The target is a DUF4198 domain-containing protein from Pseudomonadota: MRKLVAAVVLASAPLLAYAGGDGVRFDAVVSEGGKPIATPSVWVPFGQDAVIEVPGKVRVVATAAAPNGSLSNVTARMYYFSQGAWVLDWDTSMEANIAQTPSFEKDLGDKAHRVVVMPRAAGRPSADGI

The starting binder is an 83-residue minibinder: MKKKIKLLAKEKDGKVYFEYEIDGKKEIFAEIPADQVESYKFEPQNDPETNKSNLIVLVTLKNGDKLSLSVSFDVAVDYEVEN

A model of the two together, with the target as the first chain:
């Protein structure tokens, strides 16, 4: 990997190139016993994993491919923790226009948790305004 | 000479924003409503064998649970991370 290009890649590639058009926002709701316990958002470049985990309870892995036309392949894997191991409860994908905010929702097999994951095409907030 | 990633959190308008800074440029990688957060700790990982960097924040929620928010990037570099 290199050399002159590596310096530009280091400064700009996945982290600075993500300006809302080169990546995806995942909004999530993690609920326990029917009550939301966390509603985070995570920004990742297209093709990269976002992981949202409550250790020992819930794990969500989501990614979206760069659009082909108006559609992106959005993948979600949802796990619950049981008897010392992660159990993959749902592994799914959808061709979706993420500007229309599709959602992936599952009541997990542990009978205790529900997960909602919504890919969004909304632009990344500028850190300069914060 | 290694590049440094600065990780920081800012609270604004009822939300906590988790940010990284490289070469003077800042980006947000995660956010969560402030009223859900008891505390947080950054635990970033730089894995040269996979050529990936993982930005990880471990949030302690008000209910006492932990929430790990992790994003990975295809960056084949050595980083020195400051908290």

The site on the target is mostly strand. It takes in the stretch from S41 to P45 and the stretch from D49 to V54, with a loop at T39 and P40 and another running from R124 to I130. Much of it is greasy (P40, V42, W43, V44, V51, I52, I130), with charges scattered around: R25, K57 and R124 are positive, while E32, D49 and E53 are negative. In the starting model, the binder's strands 3 and 7 do most of the work, pairing backbone to backbone with the target and pointing side chains at it.

Every structure and every binding effect here is a model's prediction, not an experimental finding. Each mutant is compared with the best design so far, and a mutation is kept only if the prediction improves.

What happens if Y20, on the binder's strand 2, loses its hydroxyl through Y20F? Predicted binding is unchanged, so Y20 stays. The tyrosine rests on the target's L15 and hydrogen-bonds to R124; F20 touches A19 instead. Phenylalanine has no hydroxyl to offer R124, and the binder's E27 loses its salt bridge to that arginine too. New contacts from I5, E19 and F73 may make up the difference.

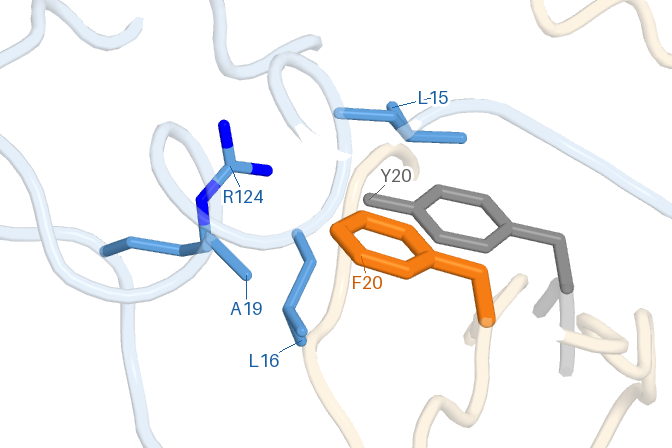
Close-up of Y20F, with the old side chain gray, the new one orange and the target's L15, L16, A19 and R124 blue. Only one of the repeated predictions is pictured each time, with dashes for its possible hydrogen bonds; the description keeps to bonds found in a majority of the models.

L69 sits mid-interface on strand 7. How does the larger, aromatic side chain of L69F fare there? It is expected to reduce affinity by a large margin, and the mutation is dropped. L69 nestles against the target's P40, V42 and I52. F69 keeps the first two but loses I52, and elsewhere the binder's I28 comes away from W43. The ring is probably too bulky for a space that leucine fills well.

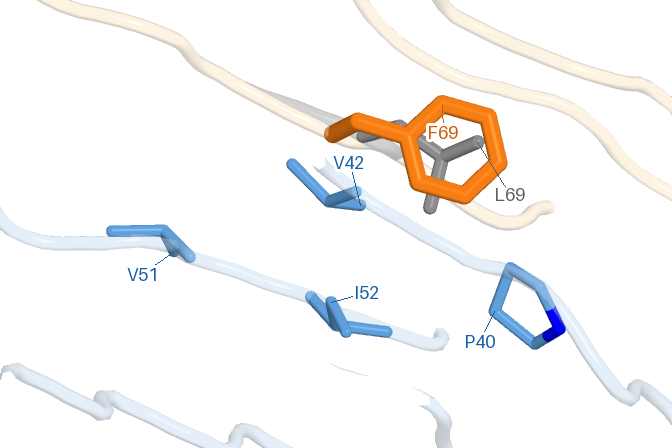
Close-up of L69F beside the target's P40, V42, V51 and I52.

At the start of strand 7, what does D65W do by exchanging a negative charge for a large aromatic ring? Predicted affinity decreases sharply, and D65 is retained. The aspartate forms a salt bridge with the target's K57 and also touches V54, although it lies near E32, a like charge. W65 lies against E32, I37 and K57, but it has no charge to pair with the lysine. That lost pairing is a likely part of the cost.

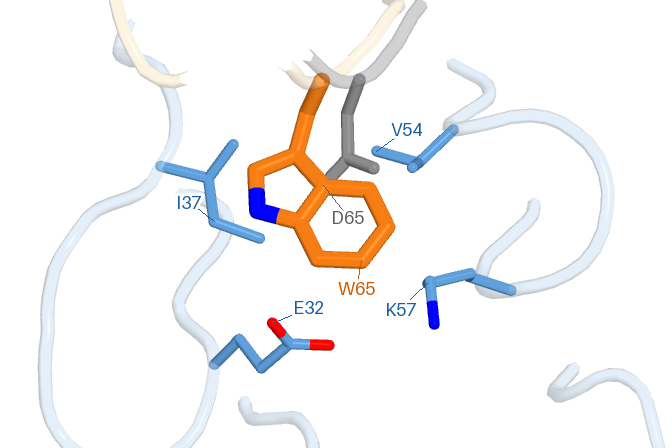
Close-up of D65W with the target's E32, I37, V54 and K57.

On strand 3, can a flexible methionine stand in for a branched isoleucine, as in I32M? Predicted binding is unchanged, and the best design so far keeps I32. Both side chains rest on the target's P40. Since both are greasy and of similar size, it makes sense that the proline accepts either. The binder also shifts slightly in the model, and K10 gains a hydrogen bond to the backbone of I130.

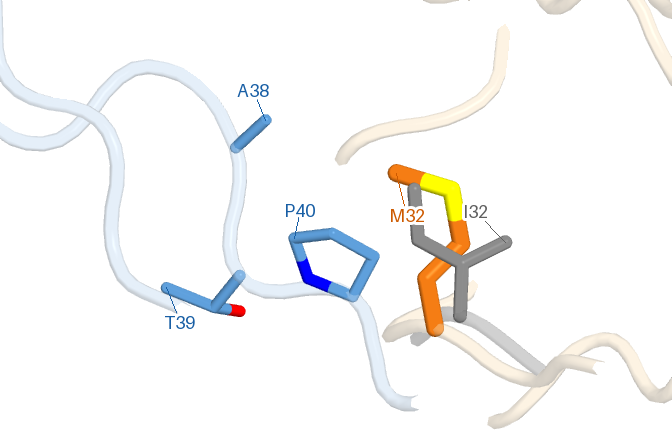
Close-up of I32M with the target's A38, T39 and P40.

Back at position 69, what if the ring carries a hydroxyl, as in L69Y? This mutant is expected to be a much weaker binder, so leucine remains. L69 has its contacts with P40, V42 and I52, whereas the model cannot place Y69 with any confidence, so no new contacts can be read from it. Size is again a plausible problem, now with a polar group added in greasy surroundings.

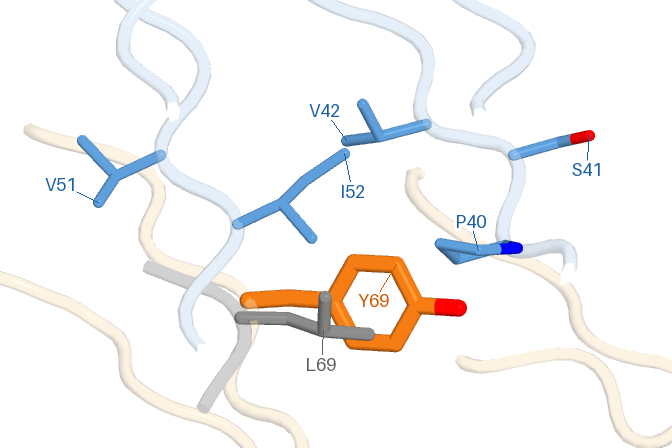
Close-up of L69Y with the target's P40, S41, V42, V51 and I52.

L61, on strand 6, lies near the edge of the site. Does moving the branch in its side chain, L61I, matter? The predicted affinity holds steady, and L61 is kept. Leucine touches the target's A38, while isoleucine touches the neighbouring I37. One small greasy contact replaces another, which fits the lack of change.

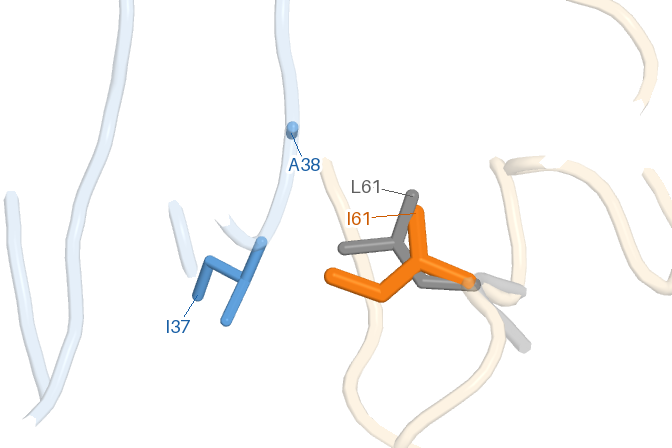
Close-up of L61I with the target's I37 and A38.

P33 follows I32 on strand 3. What is the effect of replacing this rigid residue with leucine, P33L? The mutation is predicted to impair binding, and P33 stays. Yet proline and leucine alike only graze the target's T39, and the one contact gained elsewhere is between the binder's F73 and the target's Y18. The contacts do not explain the loss.

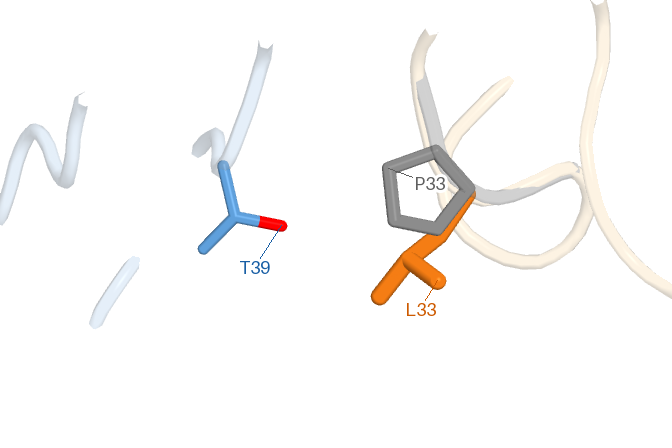
Close-up of P33L with the target's T39.

Does the charge at K66, on strand 7, matter enough for K66E to change the outcome? Predicted binding is unchanged by this reversal, and lysine is retained. K66 and E66 both lie against the target's P55. Proline's side chain is uncharged, so this contact probably does not depend on the sign of the charge beside it.

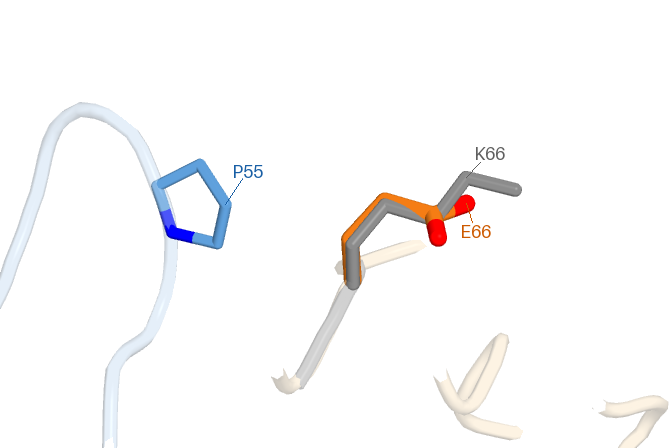
Close-up of K66E with the target's P55.

K10, on strand 1, faces the target's last loop. What does K10R do, given that it keeps the positive charge but changes the group that carries it? Affinity is predicted to stay level, and K10 remains. Either residue lies along I130. Both have long side chains with a greasy stretch before the charge, so a similar contact is unsurprising.

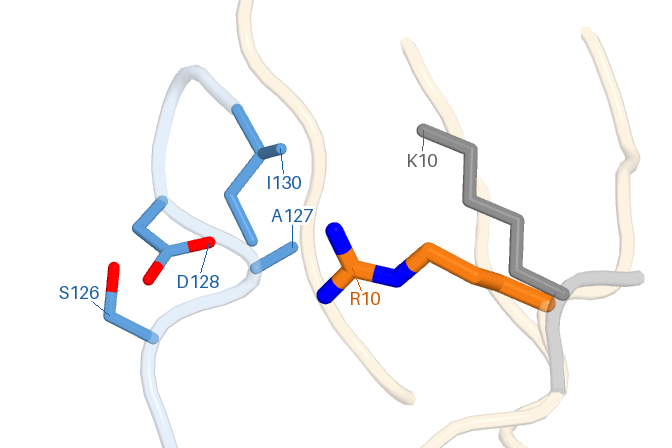
Close-up of K10R with the target's S126, A127, D128 and I130.

Near the end of strand 7, how much does the aromatic ring of F73 contribute, judging by F73V? Predicted binding is no different, and the best design so far keeps its phenylalanine. F73 rests on the target's P45; the smaller V73 makes no steady contact with the target at all. The simplest inference is that the contact with P45 adds little to the prediction.

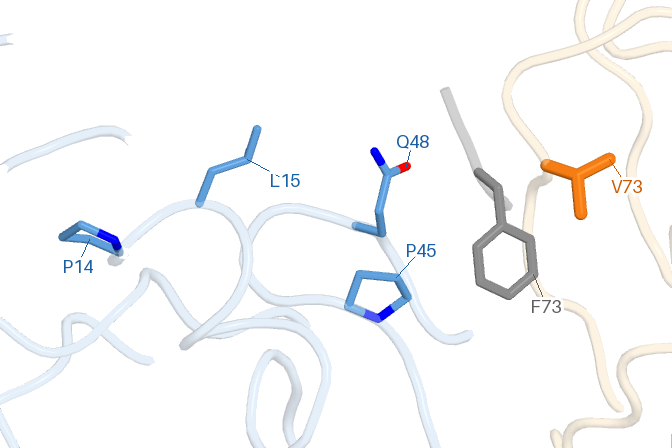
Close-up of F73V with the target's P14, L15, P45 and Q48.

F29 sits on strand 3, where binder and target strands pair. What follows from trading its ring for leucine, F29L? Predicted affinity decreases, so F29 is kept. The backbone pairing with the target's W43 survives in the mutant. A30 gains a contact with V42, and K15 no longer sits close to R25, a like charge, which ought to help if anything. The listed contacts leave the drop unexplained.

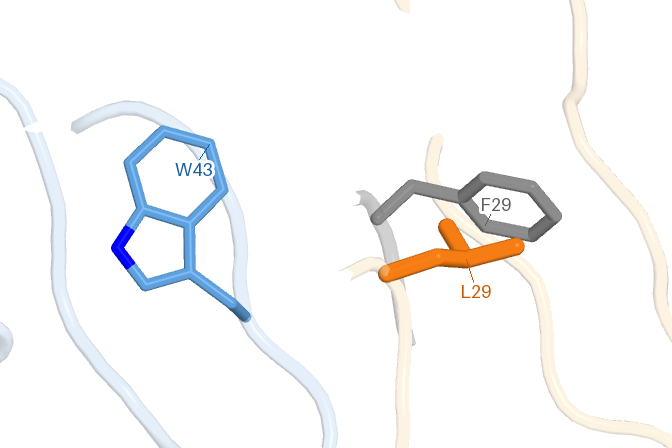
Close-up of F29L with the target's W43.

V71, on strand 7, points at greasy residues. What does V71Q do by putting a polar side chain there? It is predicted to impair binding, and valine stays. V71 touches the target's V42 and V44, while Q71 keeps only V44. Further off, the binder's I28 and E31 both lose contact with W43. A polar amide is likely a poor match for two valines, though the wider shift may also contribute.

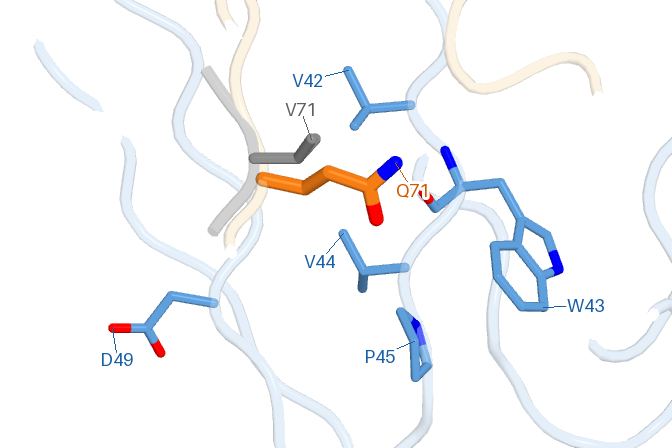
Close-up of V71Q with the target's V42, W43, V44, P45 and D49.

Also on strand 7, is a longer, more flexible greasy side chain an advantage at L67, as L67M would test? The mutant is expected to be a weaker binder, and L67 is retained. Leucine touches the target's A38 and P40. Methionine holds both and reaches I52 and V54 as well, so a count of neighbours would point the wrong way. Nothing in the contacts accounts for the result.

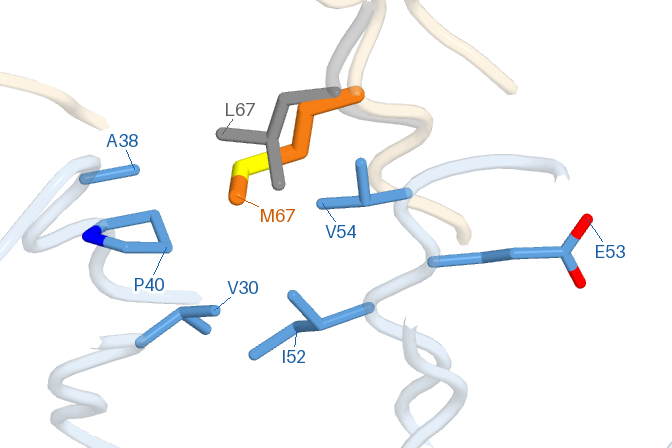
Close-up of L67M with the target's V30, A38, P40, I52, E53 and V54.

Q36 lies in a loop of the binder. What if its side chain keeps the same amide but is one carbon shorter, as in Q36N? Predicted binding is reduced, and the glutamine remains. Both residues hydrogen-bond to T39, to its backbone as well as to the residue itself. What goes missing is the contact with A38, which the shorter side chain probably no longer reaches.

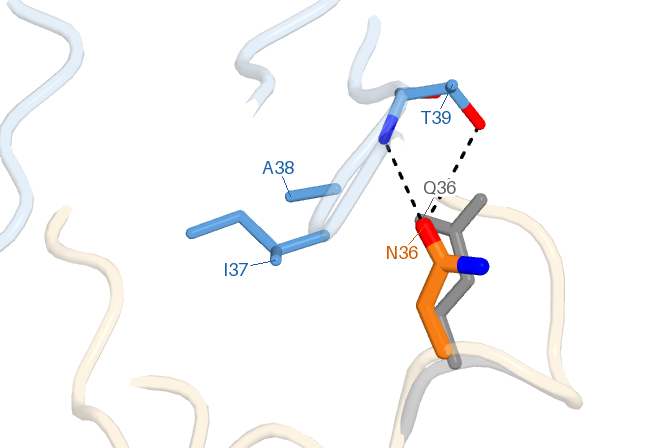
Close-up of Q36N with the target's I37, A38 and T39.

N54, on strand 6, makes no steady contact with the target. What does the large aromatic side chain of N54W bring? It is predicted to improve binding, and the mutation is carried forward: the best design so far now has W54. The tryptophan covers the target's D49 and V51, and its broad surface plausibly makes use of space that asparagine leaves empty. The binder also shifts. E19 now touches A127, K26 pairs with A127 through its backbone, and S72 hydrogen-bonds to the backbone of D49, so the ring may not deserve all the credit.

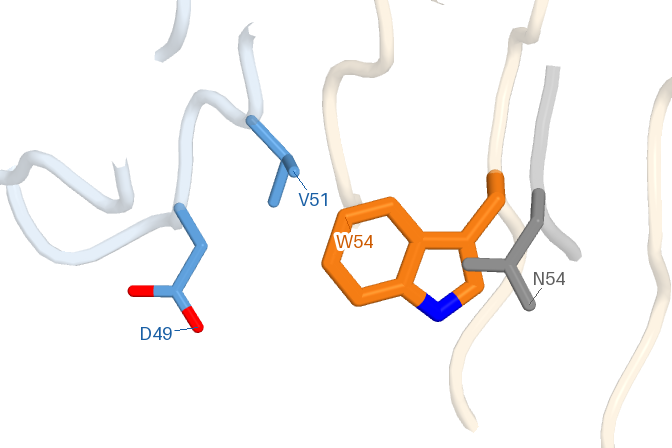
Close-up of N54W with the target's D49 and V51.

With W54 in place, what does I28A on strand 3 cost by cutting a greasy side chain down to a stub? Predicted binding is unchanged, and I28 stays. Isoleucine touches the target's W43, P125, A127 and I130; alanine keeps only W43 and P125. K10 and K12 also lose their contacts with the last loop. On the other side of the ledger, A28 gains a backbone hydrogen bond with P125, and E31 forms a salt bridge with R25. These gains may offset the losses.

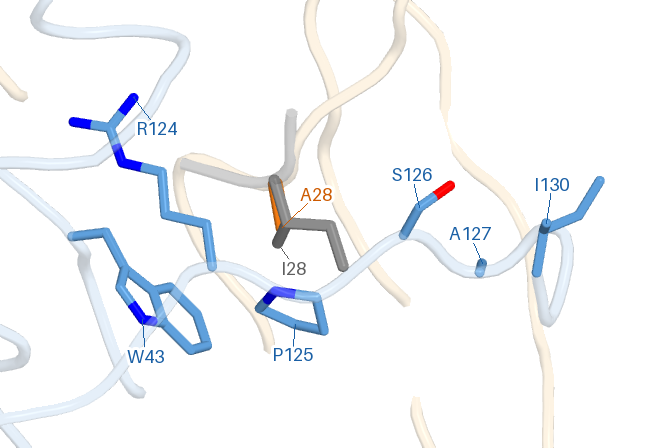
Close-up of I28A with the target's W43, R124, P125, S126, A127 and I130.

Next to it on strand 3, E27 sits beside a positive residue of the target. What happens when E27Y replaces its charge with an aromatic ring? Predicted affinity increases, and the mutation joins W54 in the best design so far. E27 lies against R124; Y27 does too and adds P125. An aromatic ring suits both a proline and the flat end of an arginine, which may be why the lost charge is not missed. Elsewhere E31 gains a salt bridge with R25, while I28 and E31 lose contact with W43, so the change is not purely local.

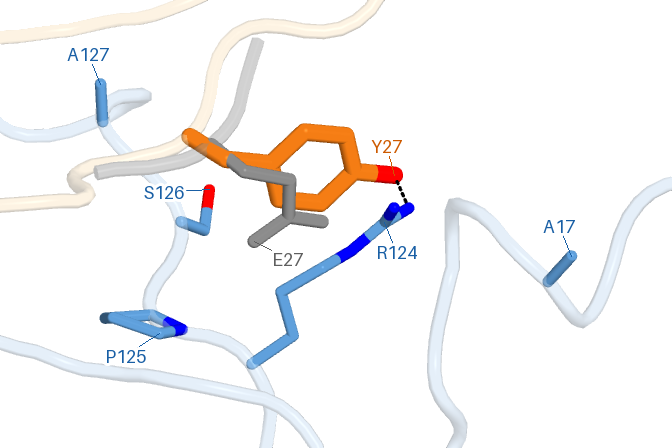
Close-up of E27Y with the target's A17, R124, P125, S126 and A127.

Which design is the best overall? It is the starting binder with N54W and E27Y, and its predicted binding is better than the start's: MKKKIKLLAKEKDGKVYFEYEIDGKKYIFAEIPADQVESYKFEPQNDPETNKSWLIVLVTLKNGDKLSLSVSFDVAVDYEVEN

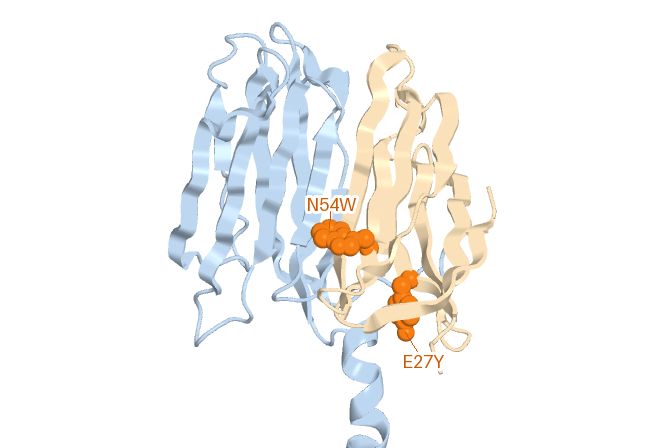
The whole final complex, with the target pale blue, the binder pale orange and the side chains that differ from the start shown as orange spheres.

What, then, does this target want from a binder? The predictions favor a strand 7 that pairs with the target's V51 and E53 and turns compact, greasy side chains towards P40, V42 and V44. Leucine suits position 69, where both aromatic rings tried are costly, and valine suits 71 better than glutamine does. Leucine is also preferred to methionine at 67, for reasons the contacts do not show. At 65, a negative charge facing K57 looks worth keeping, and at 36 glutamine does better than its shorter relative. F29 and P33 are best left alone too, although the model does not reveal why.

The predicted gains come from aromatic side chains at two places: tryptophan at 54, over D49 and V51, and tyrosine at 27, against R124 and P125. Both arrive with shifts elsewhere, so the rings may be only part of the reason. Positions 10, 20, 28, 32, 61, 66 and 73 each tolerate the one substitution tried, which leaves other choices there open. The things to avoid are bulky rings at 69, a polar side chain at 71, and the loss of the acid at 65. The wider lesson is that more contacts do not guarantee a better prediction, as L67M shows, and that a large side chain helps only where there is room for it.